Mutating a nanobody against an HTH hxlR-type domain-containing protein

Our target is an HTH hxlR-type domain-containing protein from Bacteroidota.

Here is its sequence: MNFEEFKNCGLRRSLDVLSGKWKPLILQNLFEEDRVRFVELWRNMPRVSKKVLAEQLKQLEEDFIIERIEVYNFPSEVYYKLTENGRKLGPVLSELHLWGNGLSKKMD

And here is the starting nanobody, numbered sequentially along the chain: EVQLVESGGGLVQPGRSLTLSCAASGFIVGNGVVGWYRQAPGKQRELVAAINADIITYADSVKGRFTISRDNAKNSIYLQMNSLRPEDTALYYCAARNVFRDEIYWGQGTQVTVSS

The predicted pose of the binder on its target:
Amino acid sequence: MNFEEFKNCGLRRSLDVLSGKWKPLILQNLFEEDRVRFVELWRNMPRVSKKVLAEQLKQLEEDFIIERIEVYNFPSEVYYKLTENGRKLGPVLSELHLWGNGLSKKMD
Amino acid sequence: EVQLVESGGGLVQPGRSLTLSCAASGFIVGNGVVGWYRQAPGKQRELVAAINADIITYADSVKGRFTISRDNAKNSIYLQMNSLRPEDTALYYCAARNVFRDEIYWGQGTQVTVSS
């Protein structure tokens, strides 16, 4: 596979979407809840700054995996949820989870 | 708390049909791996059918006769069982698992008995 063929590779595109230190944990939260407030998501993540979390959420939004919902109450609230396209990652992430669990068996 | 509640089991004659239902609470059926297992007397529990996003899987013994479906608005899954045979007699369980977890949540089961 030459470089031009690799640029169109589905595996590369998939890994580009999922690249980001906090994206697995973001997705775990969103697969377990219908929608999650930004503040609750941030509290569930050790040592991440609000800026970094917002940047990784924005990347997932730009890739059509999640949507941002702003509720104009007093006070205003921001929520995130999976898009229909984002839910289609479920089978992919499930296989990665199972494969990854196999890597740790010898160490336990 | 995750709860899975099955219904629709019963006694039916061979060749007839049944529809099983499973209502979930505390679990989003559209976001997980959900499906049906069964356990016949003297046998181990076996997969009947499962849904994960757009991917549907059936056991070979039920292909063409059983259809699994999901209603995300009602947070429920269904099993349409056609052309029932005596060997389909079993306790049928609704099952669910989150994508990132190994734990399987089980319902209490609903009995299906196919007999003349």

Every structure and outcome here is computed rather than measured, with effects judged by comparing predicted interfaces.

We begin with p.Val99Gly in the nanobody's CDR3 loop. The starting sequence, our parent sequence for now, has no reliable placement on the target, so Val99 has no known partners. The model says this mutation weakens the interface. The variant cannot be placed reliably either, so contacts offer no explanation.

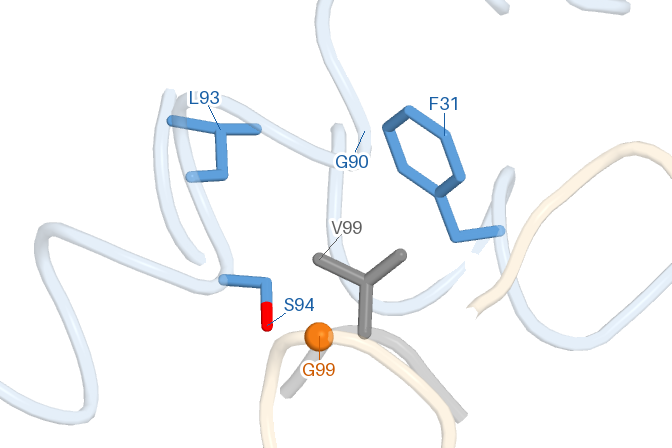
Here is p.Val99Gly with target Phe31, Gly90, Leu93 and Ser94, the old residue gray, the new orange and the target's blue. These views use one predicted model apiece and draw its polar contacts as dashes; the text follows the consensus of the predictions, so the two can differ.

Next we pair p.Asn31Val in CDR1 with p.Phe100His in CDR3, again without trustworthy starting contacts. I'd call the pair a predicted loser for binding. The docking stays uncertain, and we cannot blame either mutation alone.

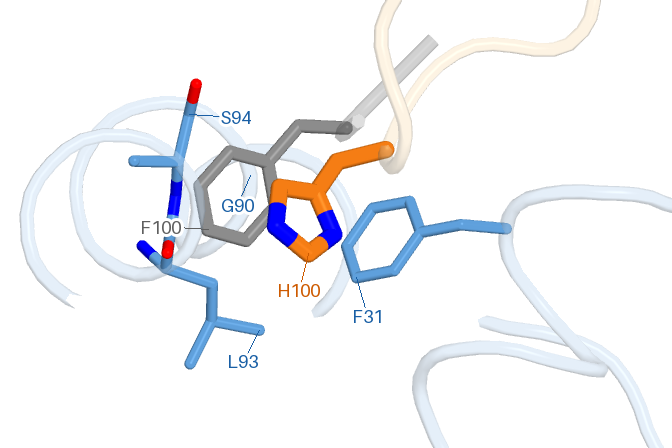
We see p.Phe100His with target Phe31, Gly90, Leu93 and Ser94, the old binder overlaid on the new pose.

Now p.Asn31Glu changes that CDR1 asparagine alone, its partners still unknown. As for binding, the prediction is looser than for the parent sequence. We have added a negative charge, but without a dependable structure I cannot say what it meets.

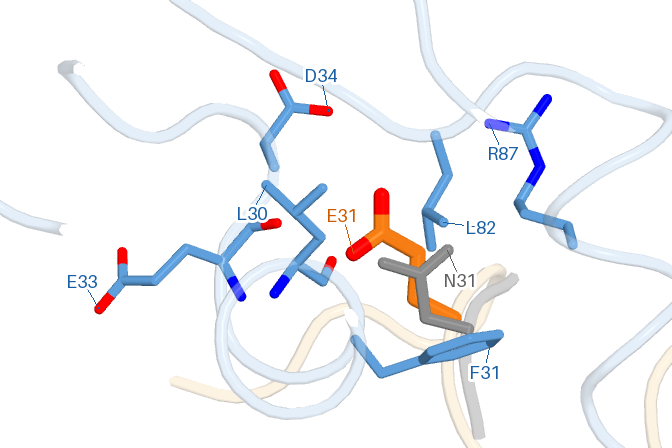
This is p.Asn31Glu with target Phe31, Glu33, Asp34 and Arg87.

With p.Asn98Tyr we replace a CDR3 asparagine that also has no assignable contacts. Set against the parent sequence, this variant's predicted binding is superior. The nanobody now settles into a credible position, with Tyr98 resting against target Glu32. The broad ring may supply packing surface that asparagine lacks. We carry Tyr98 forward.

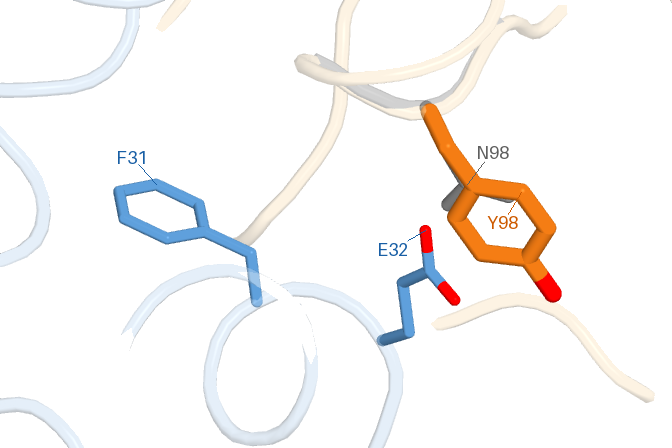
Here p.Asn98Tyr appears with target Phe31 and Glu32.

We then combine p.Ile28Asn and p.Arg101His. Ile28, in CDR1, lies against target Glu33 and Asp34, while Arg101, in CDR3, forms a salt bridge with target Glu32. The model says the pair weakens the interface. The placement becomes uncertain again. Histidine, shorter and mostly neutral, probably cannot keep the bridge, though losing the isoleucine's packing could matter too.

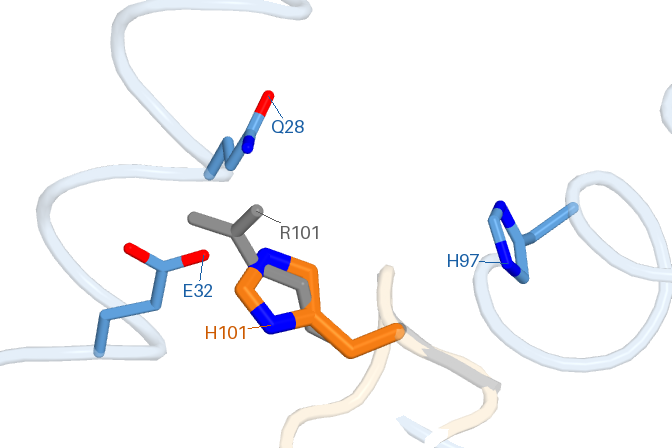
We see p.Arg101His with target Gln28, Glu32 and His97.

Consider p.Tyr98Arg with p.Asp102Ser, both in CDR3. Tyr98 touches target Glu32, and Asp102 hydrogen-bonds to target His97 and Asn101. I'd call this neutral for predicted binding. Both replacements keep those contacts, and binder Asn31 gains a hydrogen bond to the backbone of target Phe31. Similar contacts may explain the tie, and the parent sequence stays.

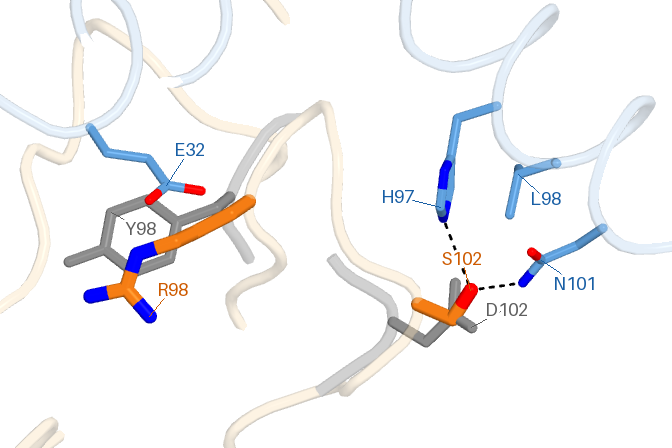
These are p.Asp102Ser and p.Tyr98Arg with target Glu32, His97, Leu98 and Asn101.

In CDR1, p.Gly30Arg replaces a glycine that only grazes target Arg87. With this mutation, the nanobody is predicted to bind more tightly. Arg30 lies against that arginine, bringing like charges close. Arginines can stack despite their charge, so perhaps the added packing outweighs the repulsion. Arg30 joins the parent sequence.

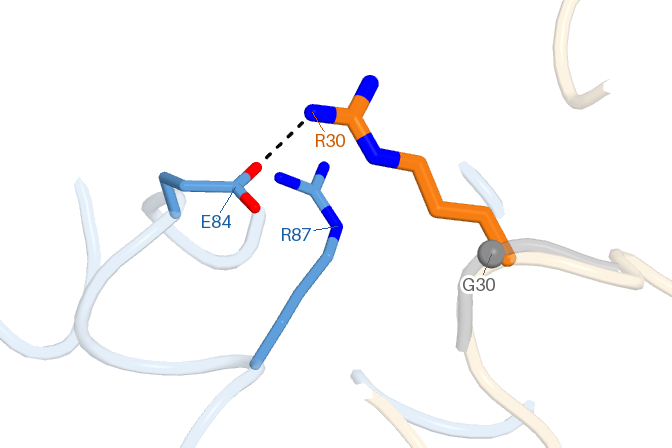
Here is p.Gly30Arg with target Glu84 and Arg87.

Now take p.Val99Ile. Val99 sits against a helical patch of the target made of Phe31, Gly90, Leu93 and Ser94. Compared with the parent sequence, the variant's computed binding is indistinguishable. Isoleucine touches the same residues, so its extra carbon apparently adds little. We keep valine.

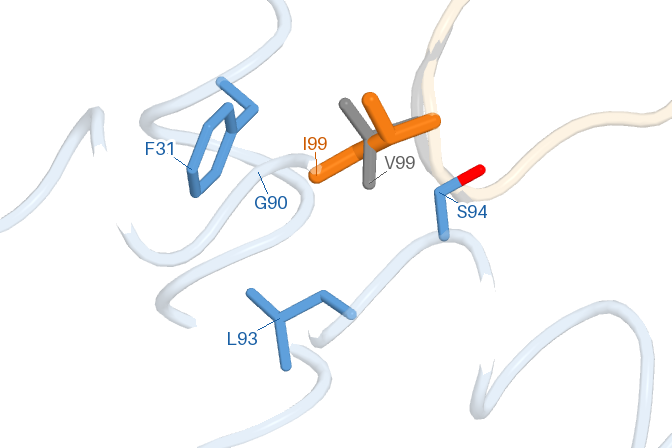
This is p.Val99Ile with target Phe31, Gly90, Leu93 and Ser94.

The pair p.Tyr98Lys and p.Val99Asn replaces both the ring beside target Glu32 and the valine on that patch. The model says this greatly weakens the interface. No dependable docking remains. Burying a polar amide beside target Phe31 and Leu93 could be costly, but we cannot separate that from losing the tyrosine.

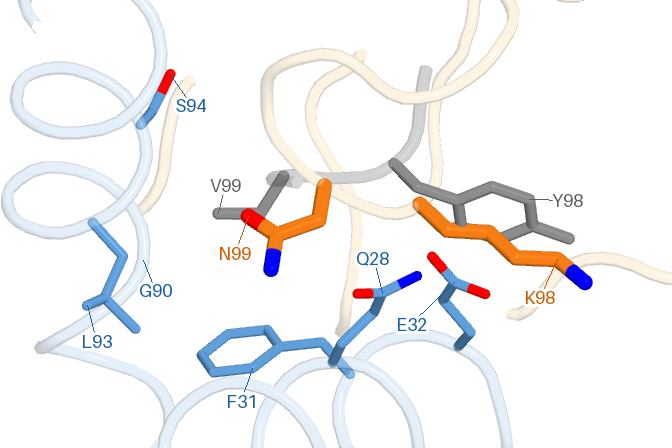
We see p.Val99Asn and p.Tyr98Lys, overlaid on the earlier pose, with target Phe31, Glu32, Leu93 and Ser94.

Staying in CDR3, we try p.Arg97Lys with p.Tyr98Ala. Arg97 hydrogen-bonds to target Ser94, and Tyr98 leans on target Glu32. I'd expect a loser for binding here. Both new residues only skim those partners, suggesting that the shorter side chains lack the reach to bond or pack well.

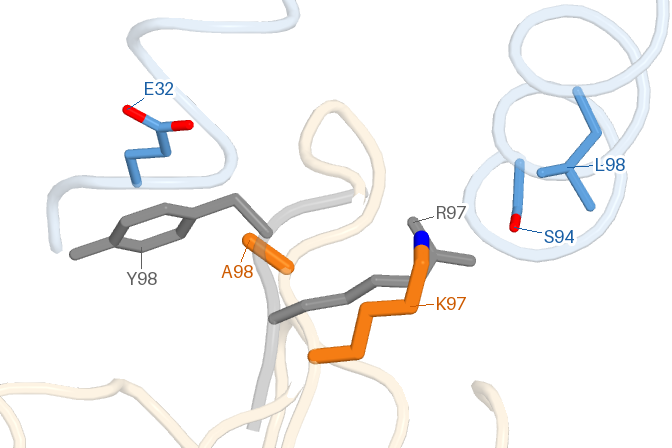
Here are p.Arg97Lys and p.Tyr98Ala with target Glu32, Ser94 and Leu98.

Next come p.Asn52Ser and p.Val99Pro. Asn52, in CDR2, touches target Pro91, while Val99 occupies the helical patch. For this pair, the prediction is tighter binding. Ser52 keeps its partner, and Pro99 retains target Phe31, Gly90 and Ser94 but loses Leu93. Binder Tyr98 and Arg101 gain packing against target Phe31 and Glu32, respectively. Proline may stiffen CDR3 in a useful shape, although serine could contribute. We carry both forward.

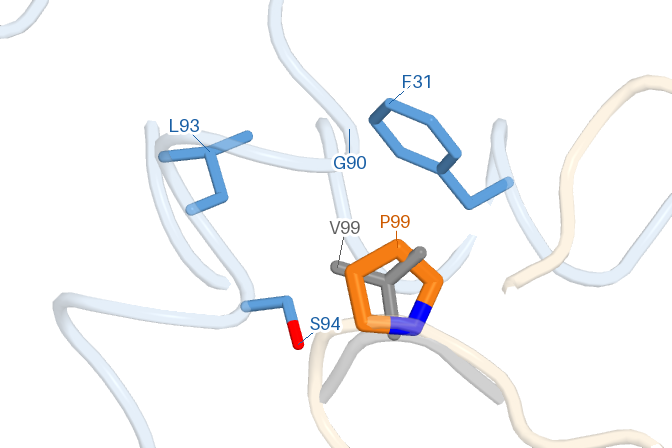
This is p.Val99Pro with target Phe31, Gly90, Leu93 and Ser94.

In CDR2, p.Asp54Tyr replaces an aspartate that forms a salt bridge with target Lys88. Set against the parent sequence, its modelled binding is inferior. Tyrosine lies against target Lys88 and Pro91, but that packing apparently does not repay the lost charge pairing.

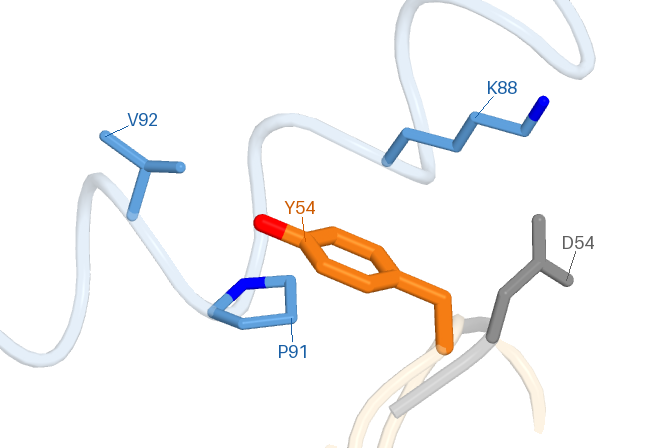
We see p.Asp54Tyr with target Lys88, Pro91 and Val92.

Next door, p.Ile55Val shortens a side chain resting on target Pro91. The model says this leaves the interface intact. Valine still reaches the proline, so the extra carbon seems dispensable. The parent sequence keeps isoleucine.

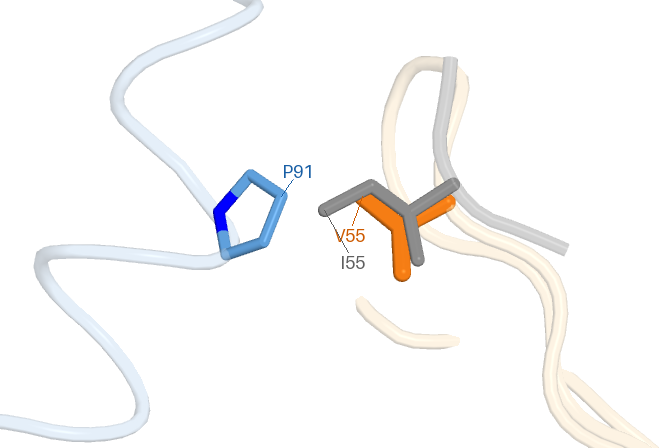
Here is p.Ile55Val with target Pro91.

Now we combine p.Arg30Glu and p.Pro99Val. Arg30 lies beside target Arg87, and Pro99 meets target Phe31, Gly90 and Ser94. I'd call the combination a loser for predicted binding. Glu30 makes a salt bridge with target Arg87, and Val99 regains target Leu93. However, binder Ser52 loses target Pro91, and binder Tyr98 and Phe100 lose target Phe31. Those wider losses may outweigh the attractive charge pair, though we cannot assign them to either mutation.

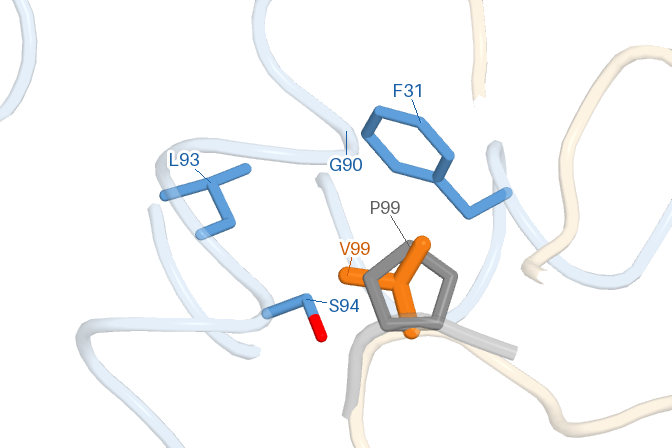
This is p.Pro99Val with target Phe31, Gly90, Leu93 and Ser94.

Take p.Asp54Gly with p.Tyr98Arg. Asp54 pairs with target Lys88, and Tyr98 contacts target Phe31 and Glu32. On this binder, the pair is predicted to give much looser binding. Gly54 makes no lasting contact, Arg98 keeps only target Glu32, and binder Arg101 loses its packing there. Since Arg98 is tolerated in an earlier combination, I suspect the missing salt bridge, but the parent sequence has changed since then.

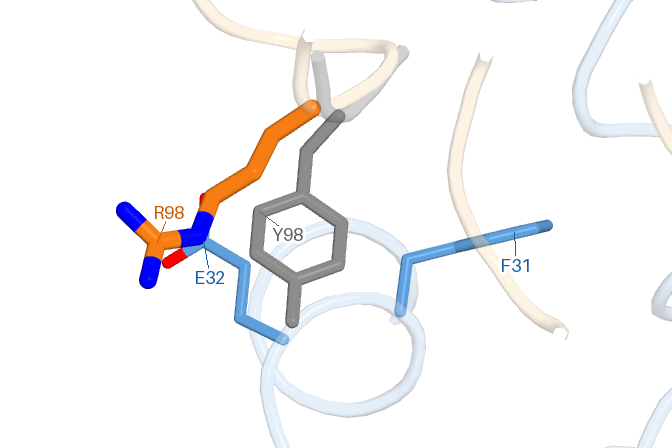
We see p.Tyr98Arg with target Phe31 and Glu32.

We turn to p.Asn31Trp with p.Phe100Trp. Asn31 touches target Phe31 and hydrogen-bonds to its backbone and to target Arg87. Phe100 nestles among target Pro24, Leu27, Gln28, Phe31 and Leu93. Beside the parent sequence, this variant's predicted binding is far inferior. It can no longer be placed with confidence. Tryptophan may be too bulky at either site, and it is unlikely to reproduce the asparagine's hydrogen bonds.

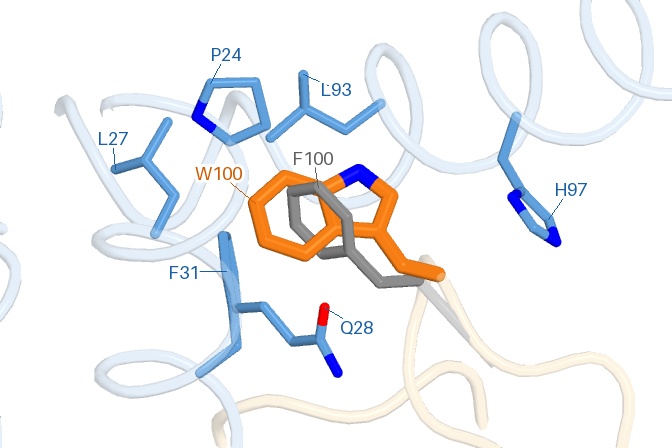
Here is p.Phe100Trp with target Pro24, Leu27, Gln28, Phe31, Leu93 and His97.

Back in CDR2, p.Ser52Tyr and p.Ala53Trp replace small residues touching target Pro91. The model says they sharply weaken the interface. Both rings still meet that proline, and Trp53 also reaches target Arg87 and Lys88. The contacts alone don't explain the drop, though crowding is possible.

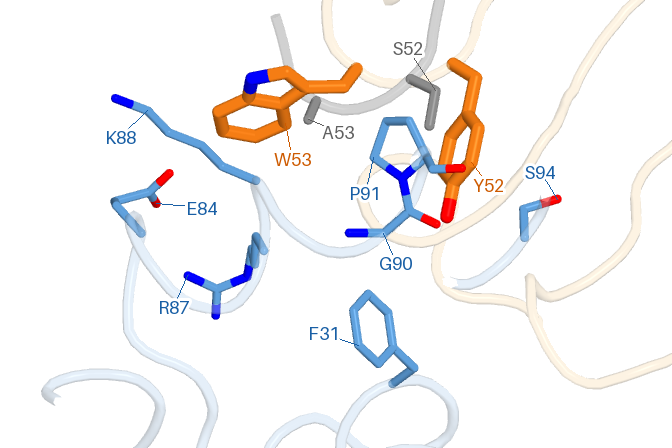
These are p.Ala53Trp and p.Ser52Tyr with target residues including Arg87, Lys88 and Pro91.

Now consider p.Val33Ile with p.Phe100Leu. Val33, in CDR1, just brushes target Ser94, while Phe100 contacts target Pro24, Leu27, Gln28, Phe31 and Leu93. I'd call this pair a predicted winner for binding. Ile33 still only brushes the serine. Leu100 keeps target Leu27, Gln28 and Leu93, trading Pro24 and Phe31 for His97. Binder Ala53 gains packing against target Lys88, and binder Arg101 against target Gln28. Leucine may let the loops seat more comfortably, but its effect is not isolated. We keep both mutations.

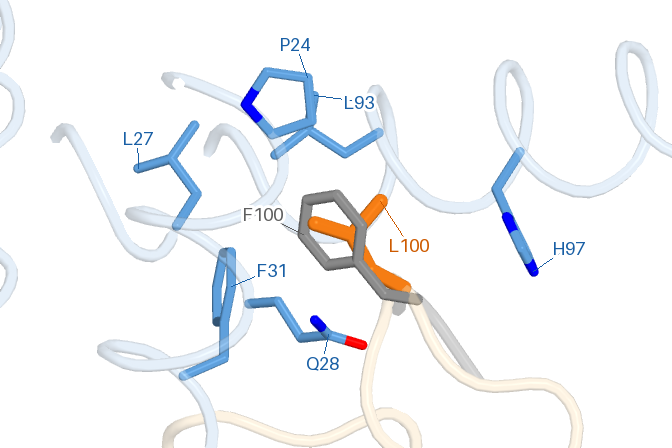
This is p.Phe100Leu with target Pro24, Leu27, Gln28, Phe31, Leu93 and His97.

That gives us the best design, carrying p.Gly30Arg, p.Val33Ile, p.Asn52Ser, p.Asn98Tyr, p.Val99Pro and p.Phe100Leu. Its interface is confidently modelled, and its predicted binding is far better than the start's.

Here is its sequence: EVQLVESGGGLVQPGRSLTLSCAASGFIVRNGIVGWYRQAPGKQRELVAAISADIITYADSVKGRFTISRDNAKNSIYLQMNSLRPEDTALYYCAARYPLRDEIYWGQGTQVTVSS

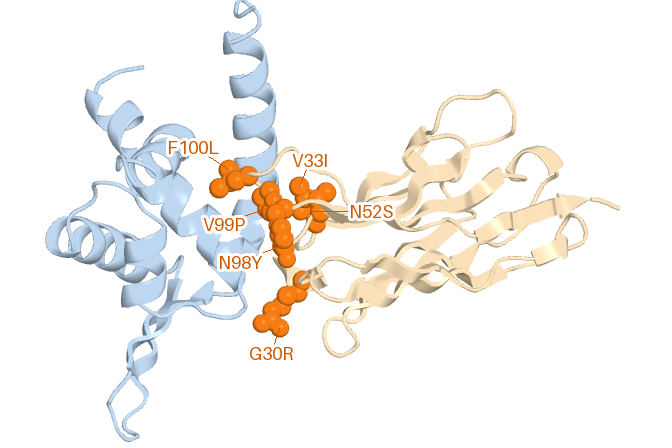
The whole final complex shows the target in pale blue, the binder in pale orange and the changed side chains as orange spheres.

So what does this target want? In CDR3, the predictions favor tyrosine at 98 against target Phe31 and Glu32, followed by compact nonpolar residues against the helices, here Pro99 and Leu100. Around them they favor polar side chains that reach their partners: Arg97 to target Ser94, Arg101 to target Glu32, and a hydrogen-bonding residue at 102 to target His97 and Asn101.

In CDR1, they favor Ile28 against target Glu33, Asn31 bonding to the backbone of target Phe31, and Arg30, which in the final design both touches target Arg87 and forms a salt bridge with target Asp34. In CDR2, they favor small residues at 52 and 53 and isoleucine or valine at 55 around target Pro91, with Asp54 facing target Lys88.

The predictions argue against giving up that aspartate and, on the evidence of paired mutations, against large rings at binder positions 31, 52 and 53, tryptophan at 100, asparagine at 99, and shorter side chains at 97 and 101. Above all, they favor a good fit across the loops together, since a new contact or salt bridge can come with a weaker interface overall.